# Substitutions in a nanobody against a MOSC domain-containing protein

The target is a MOSC domain-containing protein from Clostridia.

Target sequence: MSREKSSRVSALYILAGKGKPGRKTKAVEVVEGKGIPGDAHFEDARAPVSIAAADIEDWMAGQDTQGLCFERFKANLWIRIPQEELKRVGKGTQLTCGEAVLEITNGKGRCFPECARVKQGLPCLLREACWYAVCVSGGIIREGDLVEIRQKNNE

Starting nanobody, numbered sequentially like the target: QVQLQESGGGLVQAGESLRLSCAASGGTFSLKDMGWFRQAPGKEREFVASIILIFSFPYAMDFVKGRFTISRDNSKNTLYLQMNSLKPEDTAVYYCAAMSNFREPTKPEYYKYWGQGTQVTVSS

Structure prediction before any mutation:
């Protein structure tokens, strides 16, 4: 785990639909009031962009017990977020990612009882460090872009 | 090089509360997870609760859920276990532990660093 003091975009995906492999890209456009062109949620005004803390990937790789979602988990925007910044991310947080500004909305719903991790009473970070966001100001996001994290009306 | 030091154990009556502390020092920035295990005489070391540090995400076993709360004071590098409604079955040596890789939190063999333990005795 890096002790970097800045957050950066580590990976970008366009997710065309259920059952389709995600397409990794070096850049995406995010359209204000919408999402990413070519993404299944492009027109979804409520949850057009999905975001995950990149450390979740490392965390999943270290777990002996596969969660129900692990193999199929996907997100548009993966961000490497330093520990001190990560706890500042929640509903209403604004992220300036390259040219775009995104605002975090609600996180994921509840896990299902059929999940092996739920059955064994094990923790699952996919509920804690994955978010949906709306696009407040559109623009291009590129792999490696600096991400600035700002609390809304707080701090 | 990480060193862990527990405190707060003792003798209490059933139904009472204790708060255990674990002070961490050394290269603590490398840690991924910290937690509490316990070991009663003649039994194997048992996972109680942990926190995944980077996400500040606490996790506890069902048998203590609602009674024990794990928490952390980042400014003091101190891990806490608040134990409420204690039962004689909670009598054990309690150990603070830490790991430097993301692994399953319930398995003691994944924890690289251990404290010396603190005795908790709950009398009926």
């Amino acid at each position: 785990m890096s002790r970097e003091k800045s957050s950066r975009v580590s990976a970008l995906y366009i997710l065309a639909g259920k059952g389709k492999p995600g397409r990794k890209t070096k850049a995406v456009e995010v359209v204000e009031g919408k999402g990413i062109p070519g993404d299944a949620h492009f027109e979804d005004a409520r949850a057009p962009v999905s975001i995950a803390a990149a450390d979740i990937e490392d965390w999943m790789a270290g777990q002996d017990t596969q969660g129900l979602c692990f193999e199929r988990f996907k997100a548009n925007l993966w961000i490497r977020i330093p520990q001190e910044e990560l706890k500042r991310v929640g509903k209403g947080t604004q992220l300036t990612c390259g040219e775009a500004v995104l605002e975090i909305t609600n996180g994921k719903g509840r896990c299902f009882p059929e999940c092996a991790r739920v059955k064994q009473g094990l923790p699952c970070l996919l509920r804690e460090a994955c978010w949906y966001a709306v696009c407040v100001s559109g623009g291009i996001i590129r792999e490696g872009d600096l991400v600035e994290i700002r609390q809304k009306n707080n701090e | 090089q990480v060193q862990l030091q527990e405190s707060g154990g003792g003798l209490v009556q059933a139904g009472e509360s204790l708060r255990l502390s674990c002070a961490a020092s050394g290269g603590t920035f490398s840690l991924k997870d910290m937690g509490w295990f316990r070991q009663a005489p003649g039994k194997e070391r048992e996972f109680v609760a942990s926190i995944i540090l980077i996400f500040s995400f606490p996790y506890a076993m069902d048998f203590v859920k609602g009674r024990f709360t794990i928490s952390r004071d980042n400014s003091k590098n101190t891990l806490y276990l608040q134990m409420n409604s204690l039962k004689p079955e909670d009598t054990a040596v309690y150990y603070c532990a830490a790991m430097s890789n993301f692994r399953e939190p319930t398995k003691p063999e994944y924890y690289k660093y251990w404290g010396q333990g603190t005795q908790v005795t709950v009398s009926s």

Every structure here, and every gain, loss or tie in binding, is a computational estimate rather than a measurement.

## L53H and F102R

Problem: In the starting binder, our first running best, the L53 backbone hydrogen-bonds to target Q83, and F102 rests against target D58 and W59. What consequence do L53H and F102R have for binding?

Solution: Predicted binding becomes far weaker, so neither is kept. The variant cannot be placed reliably on the target. Arginine may be a poor substitute for a ring beside target W59, but histidine could share the blame.

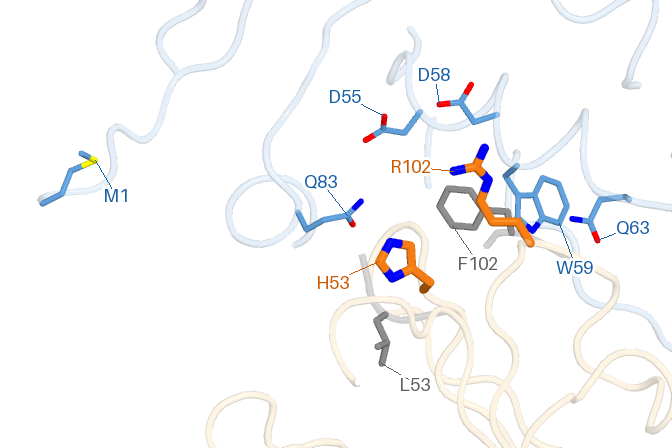
F102R and L53H, with old side chains gray, new ones orange, and target residues including D58, W59 and Q83 blue. Each close-up shows one of several predicted models, with close polar atoms joined by dashes; the description keeps to bonds found in a majority of the models.

## L53F, F102L and Y110M

Problem: The same two binder positions change along with Y110, which lies against target D64 and hydrogen-bonds to it. True or false: the L53F, F102L, Y110M variant binds less tightly than the running best.

Solution: True, it is predicted to bind far less tightly, and no dependable binding geometry emerges. Methionine lacks tyrosine's hydroxyl, which may be part of the cost.

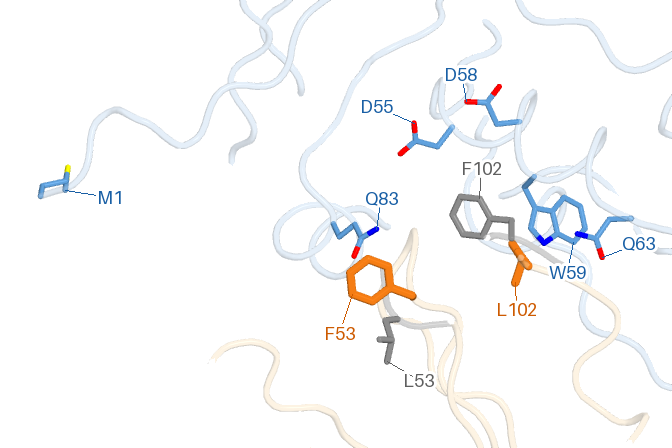
F102L and L53F with target D58, W59 and Q83.

## F29S, L53I and E104D

Problem: Binder F29 has no lasting target contact, and L53 bonds to target Q83. Binder E104 touches target Q63 and D64, hydrogen-bonds to the D64 and T65 backbone, and forms a salt bridge with R117. Is the F29S, L53I, E104D variant a weaker or stronger partner?

Solution: Apparently neither, by prediction, so the starting design stays. I53 keeps the backbone bond, the shorter D104 only grazes target Q63, and binder P105 leaves target P123. A new hydrogen bond from framework N74 to target Q83 may offset these losses.

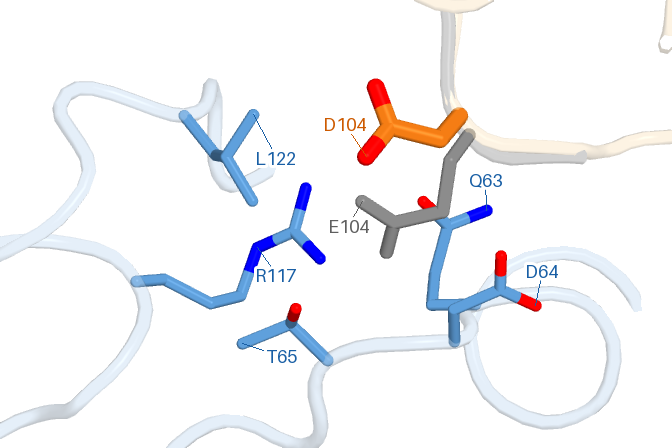
E104D with target Q63, D64, T65 and R117.

## F55I, F102T and E104N

Problem: Binder F55, in CDR2, nestles among target D55, I56, L86, L125 and A129. In CDR3, F102 meets target D58 and W59, and E104 pairs with target R117. Does combining F55I, F102T and E104N improve binding?

Solution: No, it makes computed binding much worse, with no trustworthy arrangement of the complex. Removing two rings and a charge together probably leaves too little to hold the loops against the target.

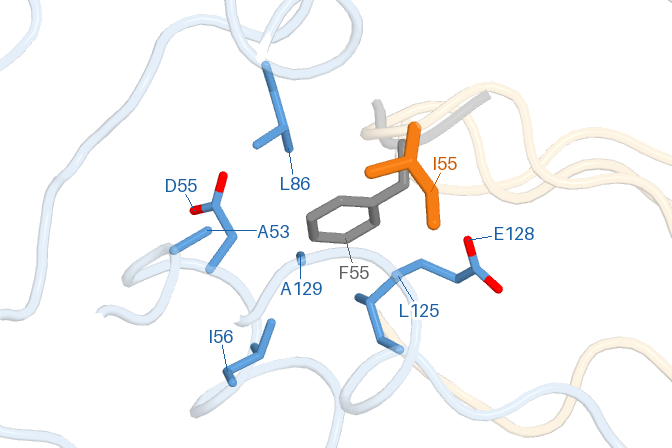
F55I with target I56, L86, L125 and A129.

## L53T and F55I

Problem: Binder L53 bonds to target Q83, while F55 fills that largely hydrophobic patch. If the binder carried L53T and F55I, would binding get stronger?

Solution: No, it would be expected to weaken instead. T53 only brushes Q83. I55 reaches target L86, L125 and E128 but misses D55, I56 and A129, while binder I52 and F57 both lose target L125. Isoleucine seems too small to replace the ring, though threonine may also contribute.

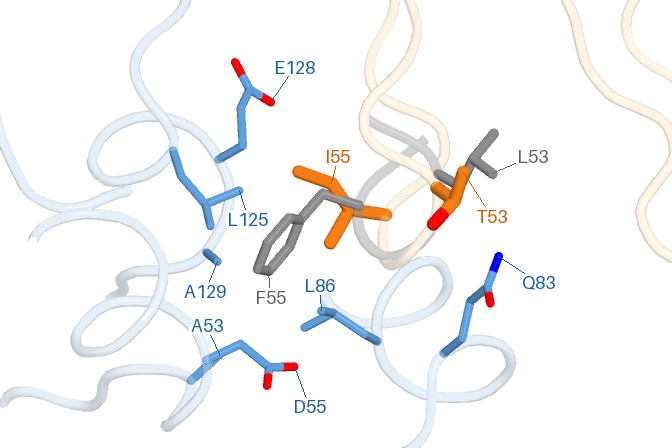
F55I and L53T with target Q83, L86, L125 and E128.

## I52V, E104G and P105G

Problem: Binder I52 touches target L125, E104 engages the target's D64 loop and R117, and binder P105 leans on target P123. What do I52V, E104G and P105G do to binding?

Solution: Modelled binding becomes far weaker, and the binder's placement is uncertain. Consecutive glycines remove side chains and probably loosen CDR3, making it costlier to order upon binding.

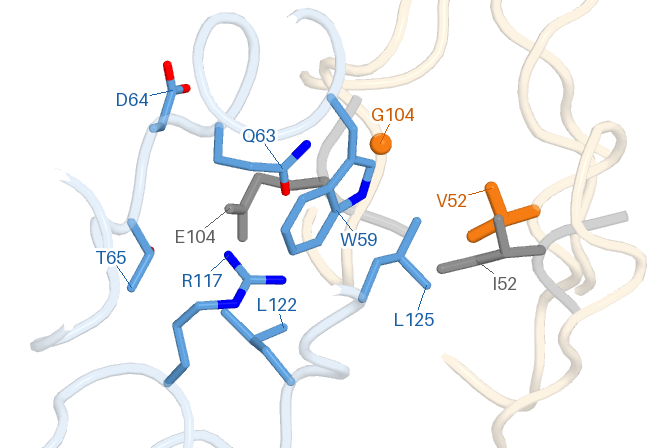
E104G and I52V with target D64, R117 and L125.

## F57I and R103I

Problem: Binder F57 covers target P123, L125 and E128. Binder R103 hydrogen-bonds to the target's G62 backbone and forms a salt bridge with D64. True or false: the F57I, R103I variant binds less tightly than the running best.

Solution: True, by a wide predicted margin. I57 loses L125, and I103 merely skims target G62 and Q63. Among other shifts, binder Y59 loses its hydrogen bond to target G121, and binder R72 approaches the like-charged target K87. Poorer packing and poorer charge pairing plausibly add up.

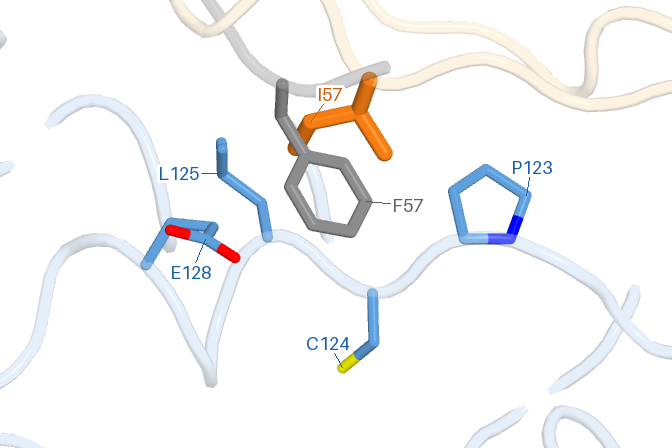
F57I with target P123, L125 and E128.

## K32D and F102G

Problem: Binder K32, in CDR1, makes no consistent target contact, whereas F102 lies against target D58 and W59. Is the K32D, F102G variant a weaker or stronger partner?

Solution: Much weaker, it appears from the prediction, which settles on no convincing complex. Losing the ring is the likelier cause, although the charge reversal could act indirectly.

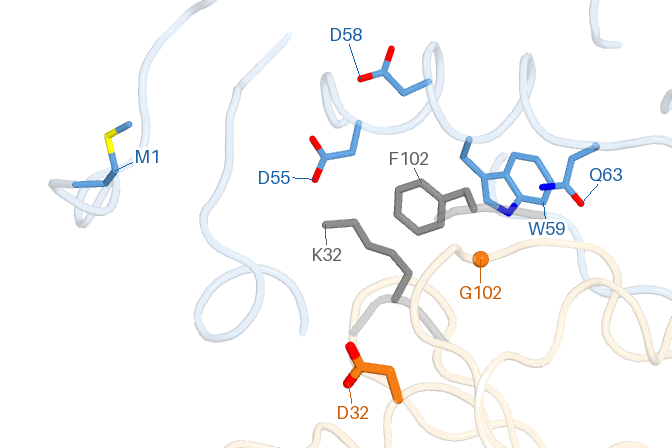
F102G and K32D with target D55, D58 and W59.

## I52A and Y59F

Problem: The running best is still the starting design. Its I52 touches target L125, and its Y59 lies along target G121, L122 and P123, hydrogen-bonding to the G121 backbone. Do I52A and Y59F improve binding?

Solution: Yes, predicted binding improves, and this variant becomes the running best. F59 keeps those neighbors without the hydrogen bond, while A52 hardly reaches L125. The contacts do not explain the gain.

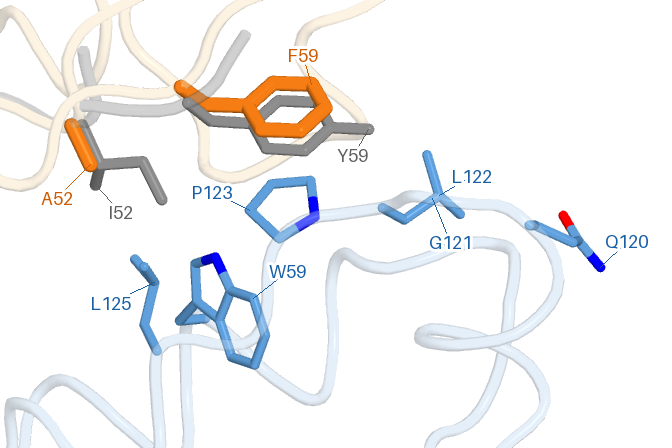
Y59F and I52A with target G121, L122, P123 and L125.

## F59Y, F102L and P105Q

Problem: Binder F59 lines target G121 to P123, F102 meets target D58 and W59, and P105 touches target P123. If the binder carried F59Y, F102L and P105Q, would binding get stronger?

Solution: No, it is predicted to weaken. Y59 regains its G121 bond, Q105 still meets P123, and L102 keeps the ring's partners while adding a backbone hydrogen bond to target Q63. However, binder F57 slips off P123, and binder E104 loses its packing against Q63 and D64. The looser fit may outweigh the added bonds.

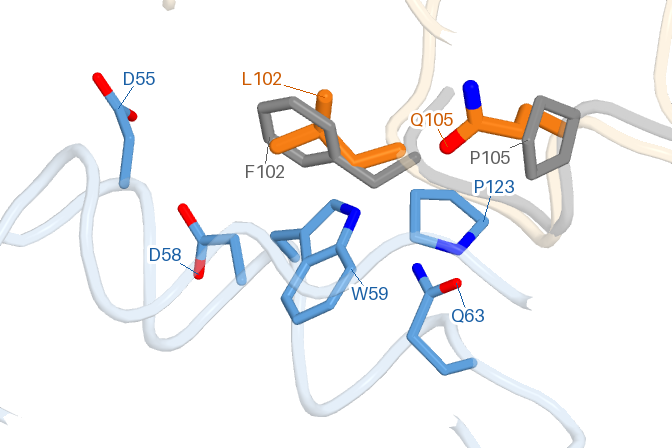
F102L and P105Q with target D58, W59, Q63 and P123.

## A52I and P105I

Problem: Binder A52 scarcely reaches target L125, and P105 sits against target P123. What consequence do A52I and P105I have for binding?

Solution: Computed binding becomes stronger, and both are carried forward. I52 recovers L125, and I105 retains P123. Some packing disappears: binder I54, F59 and E104 lose it with target D55, G121 and D64, respectively. Larger nonpolar side chains probably suit the P123 to L125 stretch, but neither substitution can be credited alone.

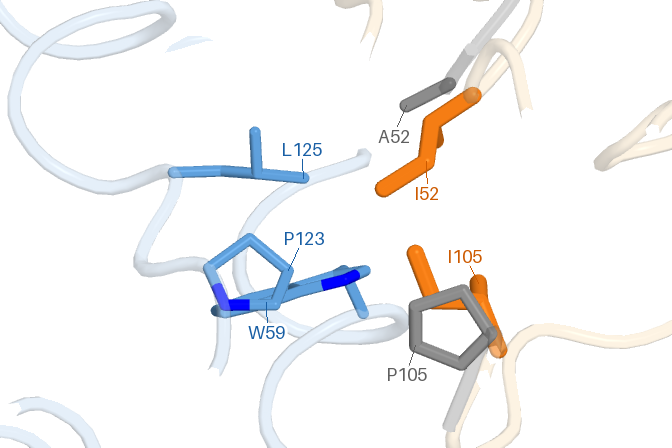
P105I and A52I with target W59, P123 and L125.

## F59Y and K107R

Problem: Binder F59 now contacts target L122 and P123, and K107 forms a salt bridge with target D64. True or false: the F59Y, K107R variant binds less tightly than the running best.

Solution: False; modelled binding is roughly equal, and the running best stands. Arginine preserves the salt bridge, and tyrosine restores the bond to the target's G121 backbone. That bond seems to bring little, perhaps because the hydroxyl must shed water to make it.

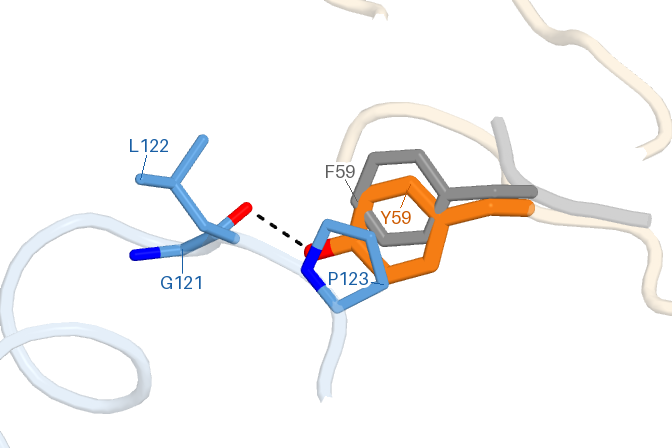
F59Y with target G121, L122 and P123.

## R103E, E104Q and T106S

Problem: Binder R103 pairs with target D64. Binder E104 pairs with target R117 and bonds to the D64 and T65 backbone, though it sits near D64's negative charge. Binder T106 grazes target L122. Is the R103E, E104Q, T106S variant a weaker or stronger partner?

Solution: Weaker, the prediction suggests. E103 makes only glancing contact with target G62 and Q63. Q104 keeps the backbone bonds, rests on D64 and adds a bond to T65, while S106 still grazes L122. Losing both salt bridges likely costs more than easing the repulsion saves.

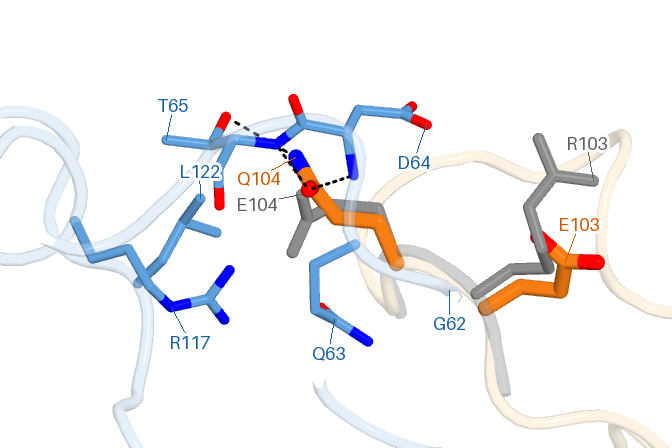
E104Q and R103E with target G62, D64, T65 and R117.

## L53I, F57Y and P58A

Problem: Binder L53 bonds through its backbone to target Q83, F57 covers target P123, L125 and E128, and binder P58 has no stable contact. Do L53I, F57Y and P58A improve binding?

Solution: Yes, predicted binding improves, and all three are kept. I53 and Y57 preserve the old contacts, and A58 adds none. Elsewhere, binder S56 and N74 gain hydrogen bonds to Q83, and binder I54 regains target D55. Binder E104 escapes the repulsion from target D64 but loses its T65 bond. CDR2 may settle more favorably. The N74 bond also accompanies L53I in the earlier, neutral variant, so that bond alone may not explain the gain.

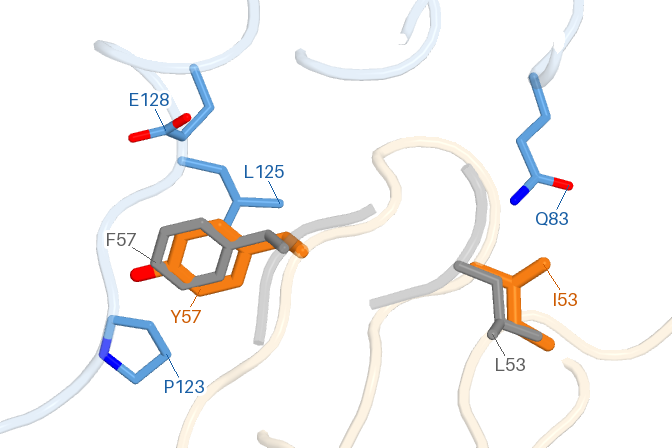
F57Y and L53I with target Q83, P123, L125 and E128.

## I54T, F59Y and F102M

Problem: Binder I54 touches target D55, P82 and Q83, F59 meets target L122 and P123, and F102 meets target D58 and W59. If the binder carried I54T, F59Y and F102M, would binding get stronger?

Solution: No, it would be expected to weaken, so none is kept. T54 retains only D55, Y59 bonds to target G121 but loses L122, and binder N74 releases Q83. M102 keeps the ring's partners and adds a backbone bond to target Q63, while binder E104 regains target T65. Reduced CDR2 packing is a plausible cause.

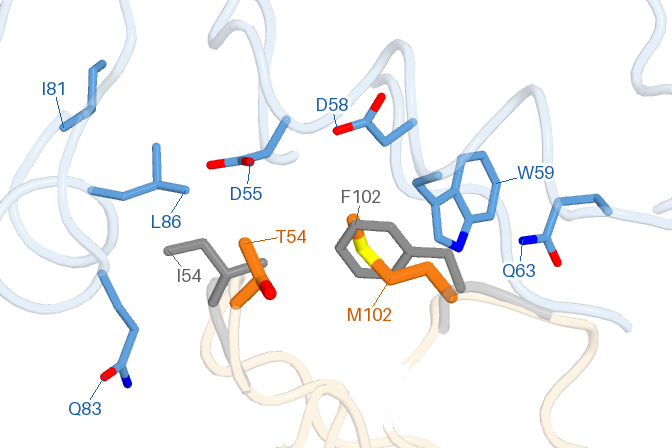
F102M and I54T with target D55, D58, W59 and Q83.

## What the target wants from a binder

The overall best carries L53I, F57Y, P58A, Y59F and P105I. It is predicted to bind far better than the starting design, with a confidently modelled interface.

Final sequence: QVQLQESGGGLVQAGESLRLSCAASGGTFSLKDMGWFRQAPGKEREFVASIIIIFSYAFAMDFVKGRFTISRDNSKNTLYLQMNSLKPEDTAVYYCAAMSNFREITKPEYYKYWGQGTQVTVSS

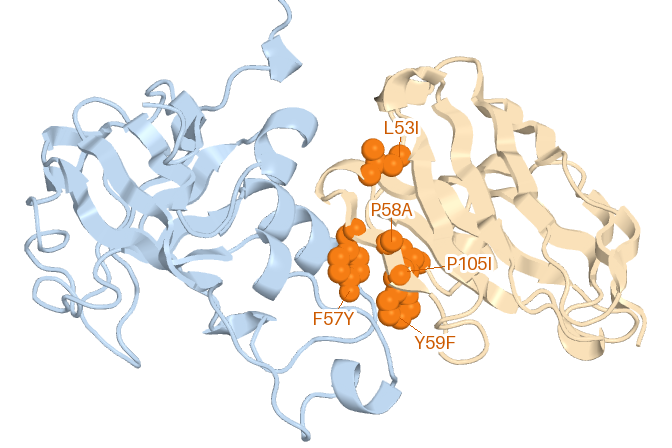
The final complex, with the target pale blue, the binder pale orange, and side chains that differ from the start as orange spheres.

The predictions favor a largely hydrophobic CDR2. Binder F55 fills the patch around target I56, L86 and A129, while I52 and aromatic residues at binder positions 57 and 59 cover the target's L122 to E128 stretch. Binder I54 rests beside target Q83, which hydrogen-bonds with the binder's I53 backbone, S56 and N74.

In CDR3, they favor F102 against target W59, a nonpolar I105 against target P123, and complementary polar groups around target D64: positive charges at binder positions 103 and 107, plus Y110. Binder E104 pairs with target R117, although a variant with aspartate there holds level.

They argue against shrinking F55, replacing F102, removing the charge at 104 or the positive charge at 103, and putting glycines into CDR3's contact positions. Every variant that does so fares worse, though always with other substitutions alongside, so these remain inferences.